Side-chain substitutions in a minibinder against a KH domain protein

The target is a predicted RNA-binding protein containing a KH domain, from Clostridia.

Target sequence: MISTKNRAYLRSLSNTLEALYQIGKGGVTPAVAQTLDDALEARELIKISLLETCPTKPKETMTLLIAALGCEPVQTIGRKLVIFRRSSKEENRKIVFPR

Starting binder sequence: DEEIERQVRAAKILIFALELFLALRSGRSREQRRRRIRYLLRKFRDRRRALRSSPNRDDPRIRAVEREVSEAIRFLERLARQ

Structure prediction before any mutation:
Amino acid sequence: MISTKNRAYLRSLSNTLEALYQIGKGGVTPAVAQTLDDALEARELIKISLLETCPTKPKETMTLLIAALGCEPVQTIGRKLVIFRRSSKEENRKIVFPR
Amino acid sequence: DEEIERQVRAAKILIFALELFLALRSGRSREQRRRRIRYLLRKFRDRRRALRSSPNRDDPRIRAVEREVSEAIRFLERLARQ
Repeated sequence: MISTKNRAYLRSLSNTLEALYQIGKGGVTPAVAQTLDDALEARELIKISLLETCPTKPKETMTLLIAALGCEPVQTIGRKLVIFRRSSKEENRKIVFPR
Repeated sequence: DEEIERQVRAAKILIFALELFLALRSGRSREQRRRRIRYLLRKFRDRRRALRSSPNRDDPRIRAVEREVSEAIRFLERLARQ
């Protein structure tokens, strides 16, 4: 679990983050979860848009993502979710927390 | 009514979260898996408490999901011991 200071830092980074991933009509399926798992391994911090067709509400969707991916919830604003998980691949660990 | 439907939906979302956890396969660390099990246990236990303390607890739909939630807790407790 990340510290309060580190979570605040991640939220500051998320302000300029593009929502490159979307969850639509099918919701969080195993295939969607696998795509997001790969995204977390590559980028560590990602922003997700819930399309209006998504059958689960933002809070419900975050519960599903935490259970499926073991990620940290960083932010929920409207229909956008920001999640974090440190990459298991050292070469992909780009986020450096301030001291 | 609408409150019963909300309580049933909240339980069904957690049951679906458990199904997703089980459907995603290995490749993750043992610590990540244990963290997800602990997260799910906390959510299910909170939900069971809410269902058992509800004014609607005797409604058949509430009783049915409370049983499902209790079964999920027993299952997750077994997983946590592995």

Every structure and binding outcome here comes from computation, not from experiment.

1. The first mutant combines L20A and R28Y. Binder L20 rests against target V28, T29, P30 and L64, while binder R28 forms a salt bridge with target D37. Predicted binding is far worse, and the starting design remains the running best. The mutant cannot be placed reliably on the target. Shrinking leucine to alanine plausibly empties a hydrophobic contact, although the two substitutions cannot be separated here.

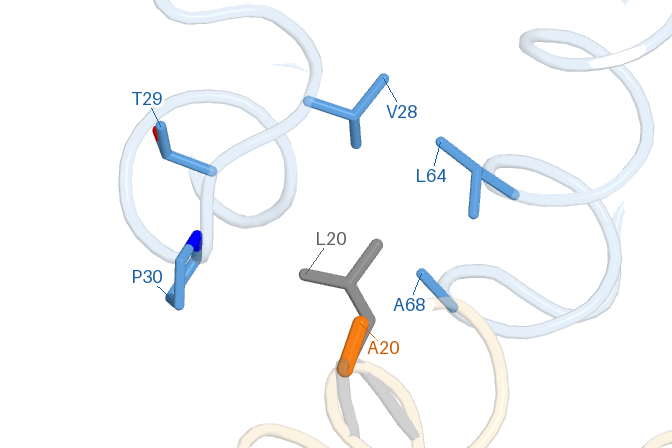
L20A, overlaid on the earlier pose near target V28, T29, P30 and L64, with the old side chain gray, the new one orange and target residues blue. Only one of the repeated predictions is pictured each time, with dashes for its possible hydrogen bonds; some don't hold up in repeat predictions, and the text doesn't count them.

2. I13F and R35L alter an isoleucine lying against target E60 and an arginine that bonds to the target's G70 and C71 backbone and pairs with its E72. The pair produces much weaker predicted binding and is dropped. F13 still meets E60, but L35 makes no lasting contact. Leucine cannot replace arginine's polar bonds, and the ring may crowd the first helix, where binder R9 loses its hydrogen bond to target P55.

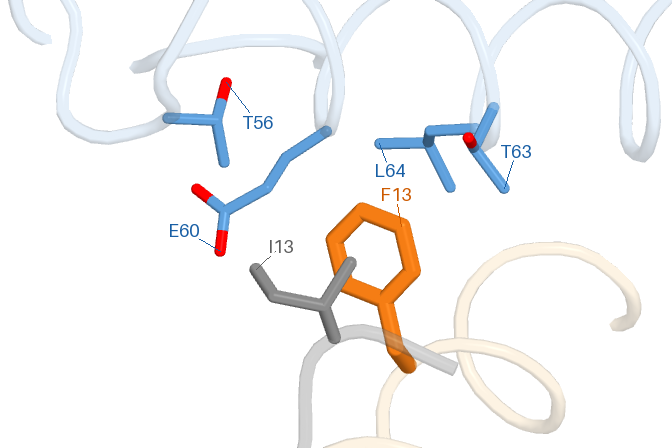
I13F beside target T56, E60, T63 and L64.

3. Binder A17 touches target L64, and binder Y39 touches target I66. Following A17L and Y39S, predicted binding is greatly reduced, so neither is kept. No dependable arrangement of the complex emerges. Leucine may be too large for a close approach between helices, or serine too small to cover I66.

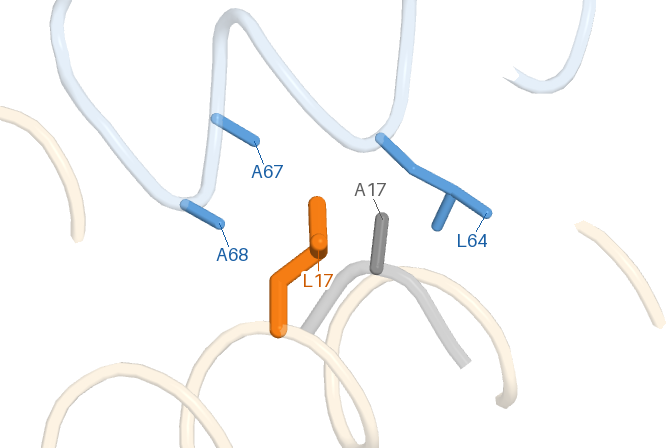
A17L near target L64, A67 and A68.

4. F16W and L40M replace residues touching target L64 and A67, respectively. Bearing these substitutions, the binder is expected to bind with about the same strength, and the running best stands. W16 retains L64, reaches target T56 and hydrogen-bonds to the target's V28 backbone, while M40 retains A67. Both appear to preserve the existing hydrophobic cover, with no evident benefit from the extra bond.

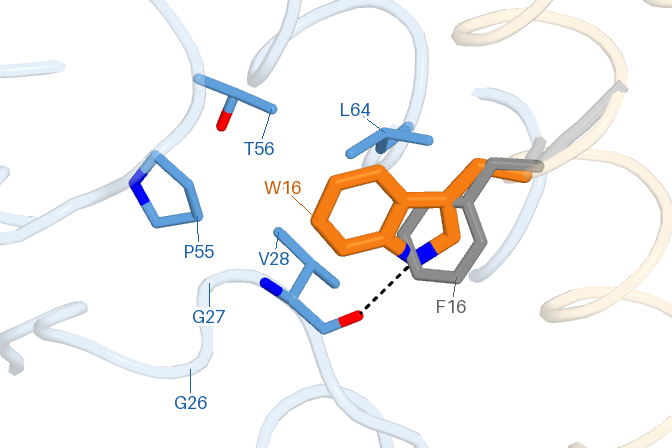
F16W among target V28, T56 and L64.

5. Y39F and L40Q change the second helix where it meets target I66 and A67. Predicted binding holds, and the pair is not adopted. F39 only grazes A67, and Q40 hydrogen-bonds to that residue's backbone. The tyrosine hydroxyl seems dispensable here, and a polar bond may compensate for leucine's lost contact.

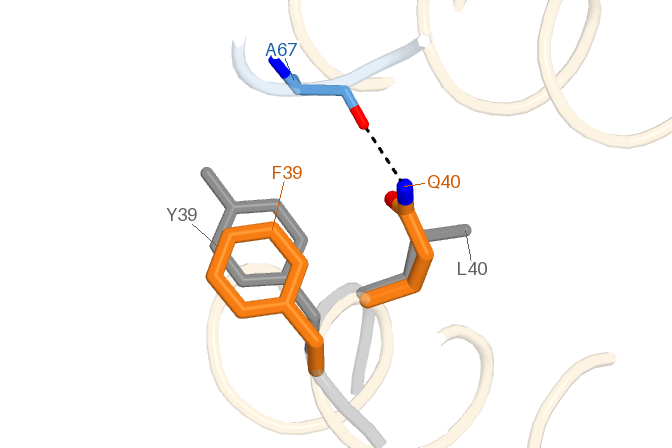
Y39F and L40Q beside target A67, with the old binder overlaid on the new pose.

6. R9T removes an arginine that bonds to the target's P55 backbone and pairs with its E60, and A23M enlarges a residue just brushing target P30. Against the running best, the mutant likely ties on binding and is set aside. T9 scarcely reaches E60, whereas M23 settles against P30. Either the gain offsets the loss, or neither matters much.

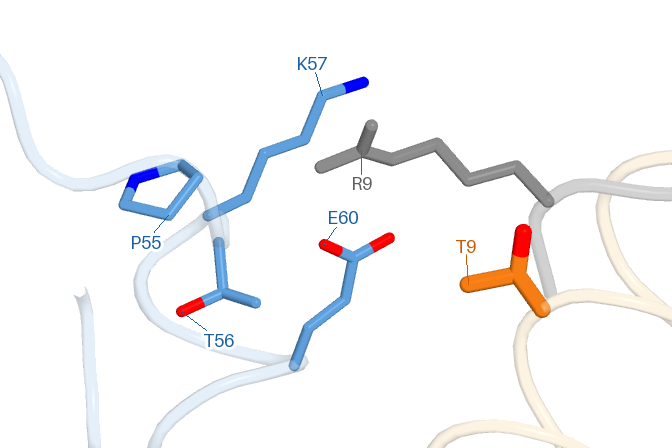
R9T near target P55, K57 and E60.

7. R36D accompanies L40Q. Binder R36 touches target A67 and G70 and bonds to the A68 backbone, while binder L40 touches the same A67. The computed comparison comes out roughly even, leaving the running best in place. D36 only skims G70, and Q40 again bonds to the A67 backbone. Tolerance of a charge reversal suggests that R36 is not essential in this design.

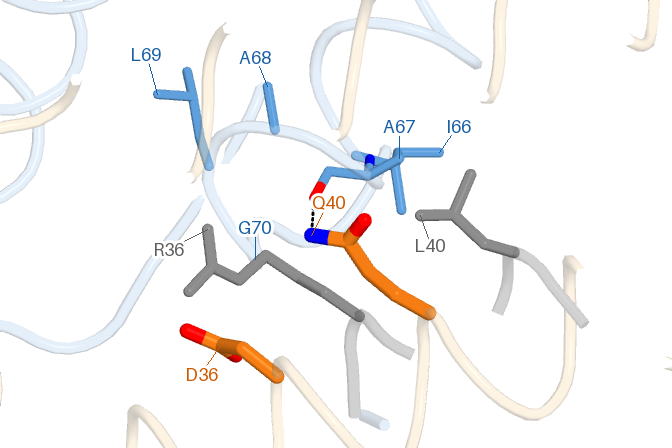
R36D and L40Q along target A67, A68 and G70.

8. L20Q and R35K alter the leucine contacting target V28, T29, P30 and L64, and the arginine engaging target G70, C71 and E72. The result is weaker predicted binding, and both are discarded. Q20 keeps only P30, and K35 has no stable partner. A polar amide probably suits this largely nonpolar patch poorly, though lysine's failure to reproduce arginine's bonds may contribute.

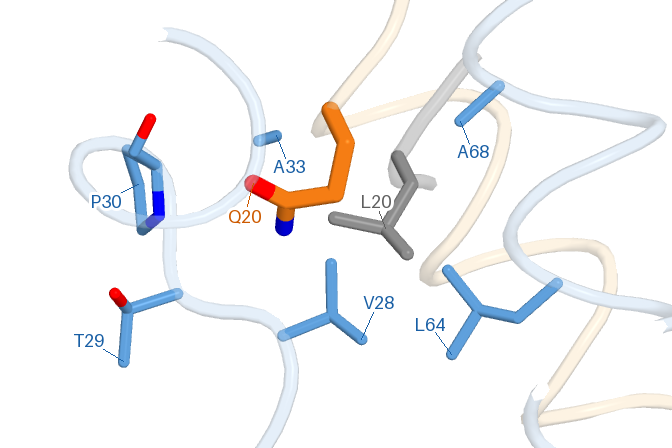
Q20 replacing L20 near target V28, T29, P30 and L64.

9. Q32A shortens a residue in the second helix that lightly brushes target R85. Following this substitution, predicted binding is enhanced, and the mutant becomes the running best. A32 makes no persistent target contact, and binder R35 and R36 each give up an interaction, so the contacts do not explain the gain. Alanine's preference for helices is one possible cause.

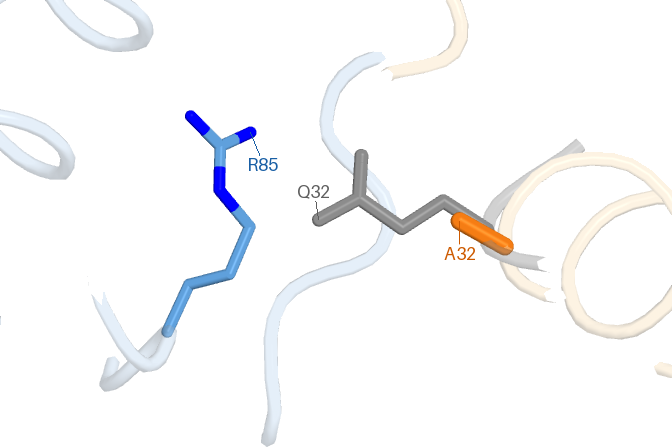
Q32A near target R85.

10. G27R and R28Y act where the first helix ends. Binder G27 has no regular target contact, while binder R28 pairs with target D37 and E41 but lies near the like-charged R85. Bearing both substitutions, the binder is predicted to bind more strongly, and both join Q32A in the running best. R27 lies along target Q34 and forms salt bridges with D37 and D38. Y28 hydrogen-bonds to target D37 and the A68 backbone. The pair plausibly keeps a positive charge at the acidic patch while easing repulsion from R85. R28Y also appeared in the first mutant, which casts suspicion on L20A there.

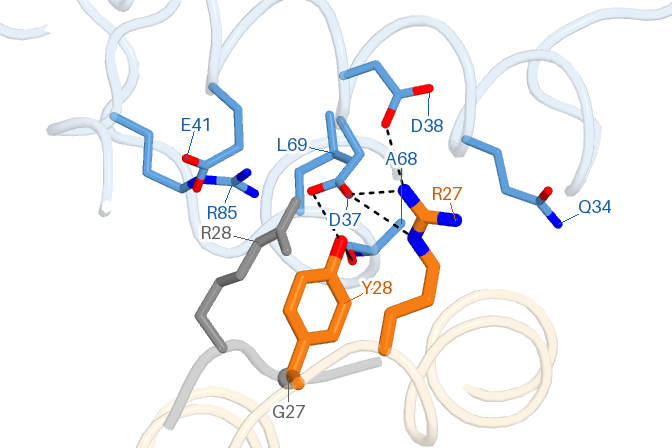
G27R and R28Y facing target Q34, D37, D38, A68 and R85.

11. R34K changes a binder residue with no sustained target contact, and Y39R replaces the ring now covering target I66 and A67. Predicted binding worsens sharply, and the running best is retained. K34 stays clear of the target, while R39 merely grazes target I66, G70 and C71. A flexible, charged side chain is probably a poor cover for this nonpolar surface.

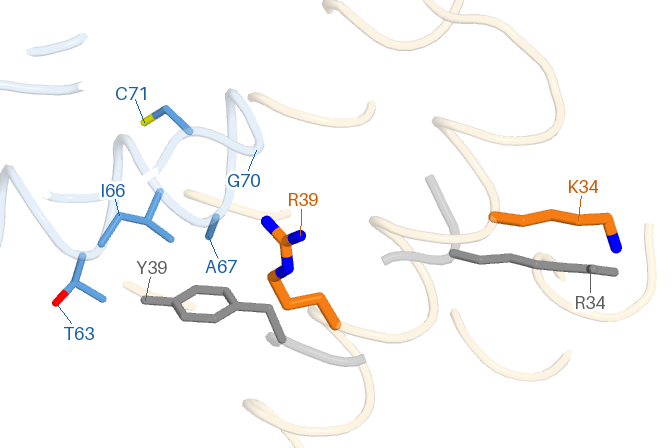
Y39R and R34K, shown with target I66, A67, G70 and C71.

12. A23F enlarges a residue now touching target P30, and N56H changes a binder loop residue away from the interface. Against the running best, the mutant likely loses on binding by a wide margin and is not kept. F23 still meets P30 and H56 makes no contact, but binder L20 loses target T29 and binder L24 loses P30. The ring may displace its neighbours, or the loop change may disturb the fold.

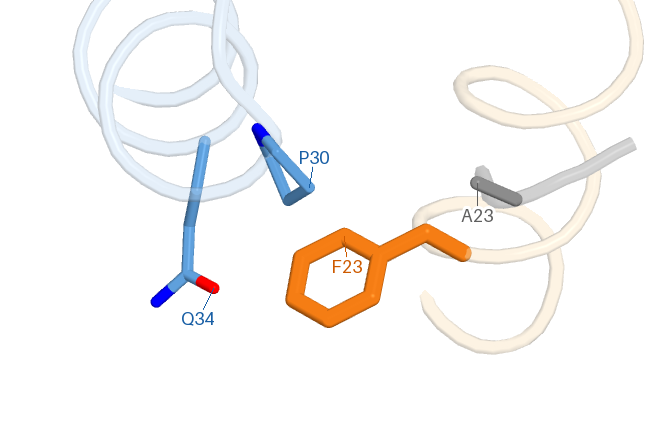
A23F beside target P30 and Q34.

13. A23F returns with L20I, changing the alanine beside target P30 and the leucine spanning target V28, T29, P30 and L64. Modelled binding is about equivalent, so the running best stays. I20 shifts to target P30, A33 and A68, while F23 retains P30. Phenylalanine is therefore not always harmful here: isoleucine may make room for it, or N56H may have caused the preceding loss.

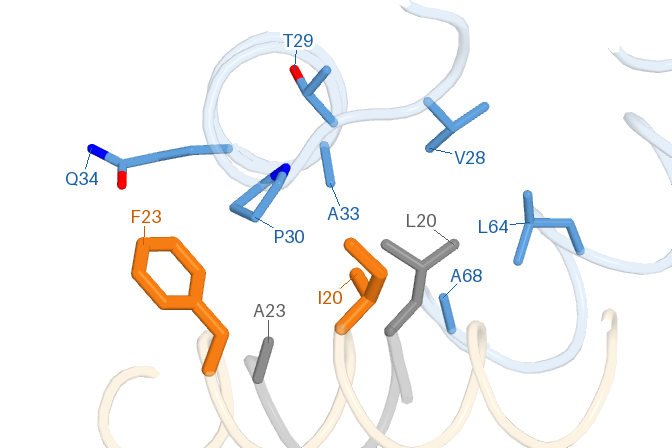
L20I and A23F around target P30, A33 and A68.

14. L20I is now paired with I13T, altering the leucine at the target's V28 to P30 patch and the isoleucine against target E60. These produce much weaker predicted binding and are abandoned. T13 touches target L64, I20 reaches only target A68, and binder A23 and L24 both lose P30. Since L20I was tolerated alongside F23, the smaller, polar threonine may be responsible, or I20 may need that bulky neighbour.

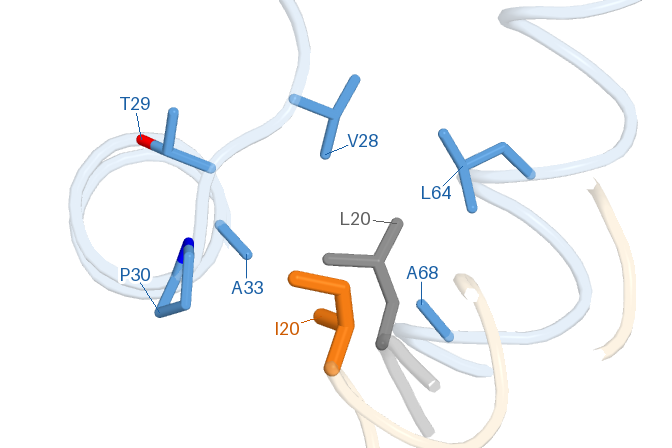
L20I near target V28, P30, L64 and A68.

15. I13T, again at the contact with target E60, comes with E68R, in the binder's third helix and off the interface. Following these substitutions, predicted binding falls steeply, and neither is carried forward. T13 keeps E60 and R68 finds no partner, while binder Y28 loses its hydrogen bond to target D37. A second loss involving threonine suggests that isoleucine's nonpolar bulk matters, although the charge reversal could also contribute.

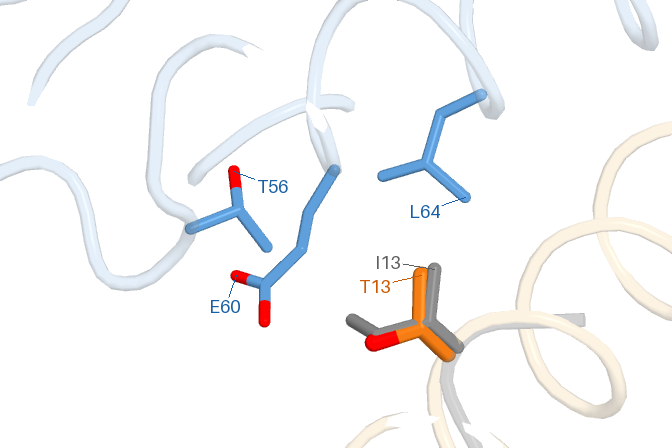
I13T beside target T56, E60 and L64.

16. E2R changes a binder residue that does not engage the target, and Y39Q replaces the ring over target I66 and A67. Bearing them, the binder is expected to bind far less strongly, and the running best is unchanged. Neither new side chain holds a target contact. As with serine and arginine at position 39, losing the aromatic surface is the likelier cause.

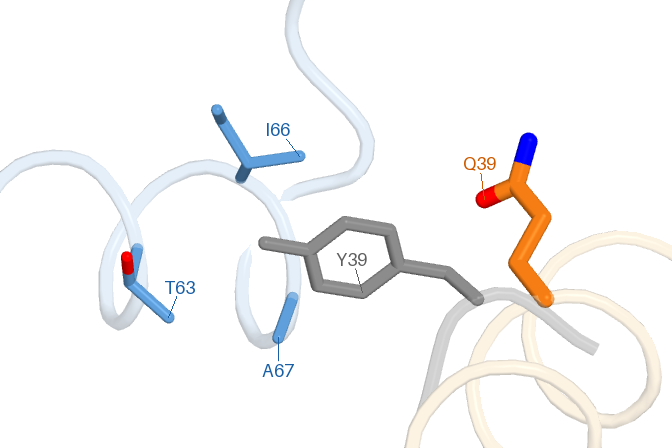
Y39Q near target T63, I66 and A67.

17. Y28F removes the hydroxyl from the tyrosine that bonds to target D37 and the A68 backbone, and L40Y enlarges the residue touching target A67. Predicted binding worsens greatly, so both are dropped. F28 lies against target A68 and L69 without those hydrogen bonds, and Y40 retains A67. The missing hydroxyl is a plausible cause, but a rigid ring may also crowd a site that accepted methionine and glutamine.

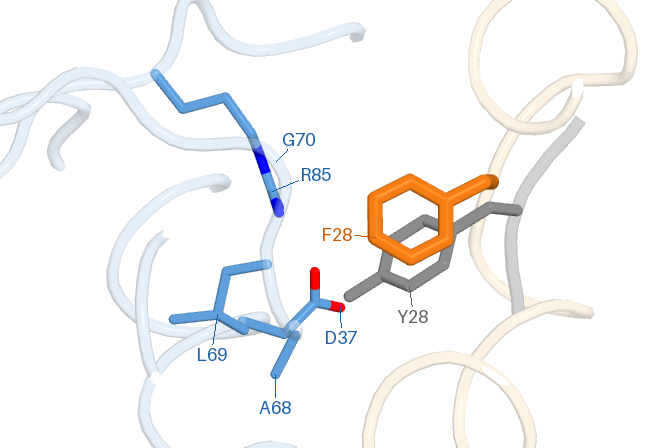
Y28F among target D37, A68, L69 and R85.

18. L20V shortens the leucine touching target V28, T29, P30 and L64, and Y39W enlarges the ring over target I66 and A67. Against the running best, the mutant likely loses heavily on binding and is not adopted. The binder shifts on the target, leaving V20 with only target A68 and W39 with only A67. Valine may be too short for its patch, tryptophan too broad for its own, or both.

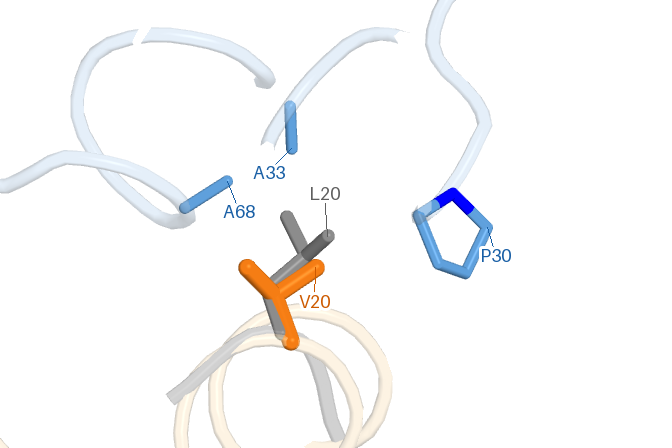
L20V near target P30, A33 and A68, with the old binder overlaid on the new pose.

The best design overall is the tenth mutant, carrying G27R, R28Y and Q32A. It is predicted to bind far better than the starting design, and its interface is modelled with confidence.

Final binder sequence: DEEIERQVRAAKILIFALELFLALRSRYSREARRRRIRYLLRKFRDRRRALRSSPNRDDPRIRAVEREVSEAIRFLERLARQ

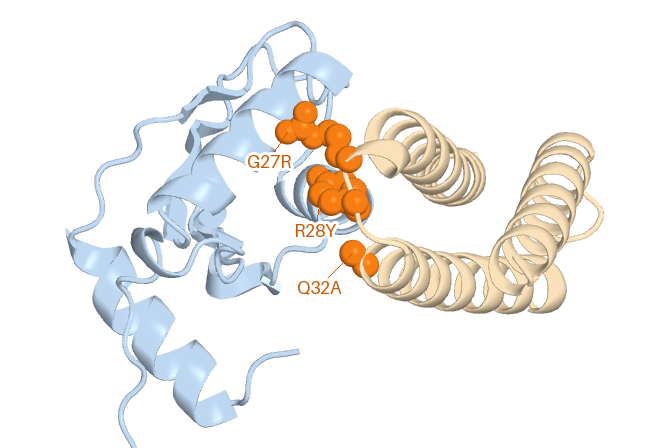
The whole final complex, with the target pale blue, the binder pale orange and the side chains that differ from the start as orange spheres.

Most substitutions came in pairs, so the preferences of single positions are inferences. The predictions favor a nonpolar face on the binder's first helix, with I13 against target E60, F16 or tryptophan and a small A17 against target L64, and L20 and L24 around target P30. Position 20 appears to need a hydrophobic residue of leucine's size, with isoleucine tolerated only alongside F23. At the target's acidic D37 and D38, they favor binder R27 together with the hydrogen-bonding Y28. On the second helix they favor alanine at 32 and tyrosine or phenylalanine at 39, near target I66 and A67. Binder positions 9, 36 and 40 appear more forgiving.

The predictions argue against small or polar residues at binder position 20, threonine or phenylalanine at 13, and polar non-aromatic residues or tryptophan at 39. More tentatively, they discourage enlarging A17, replacing R35, removing the Y28 hydroxyl or placing a ring at 40.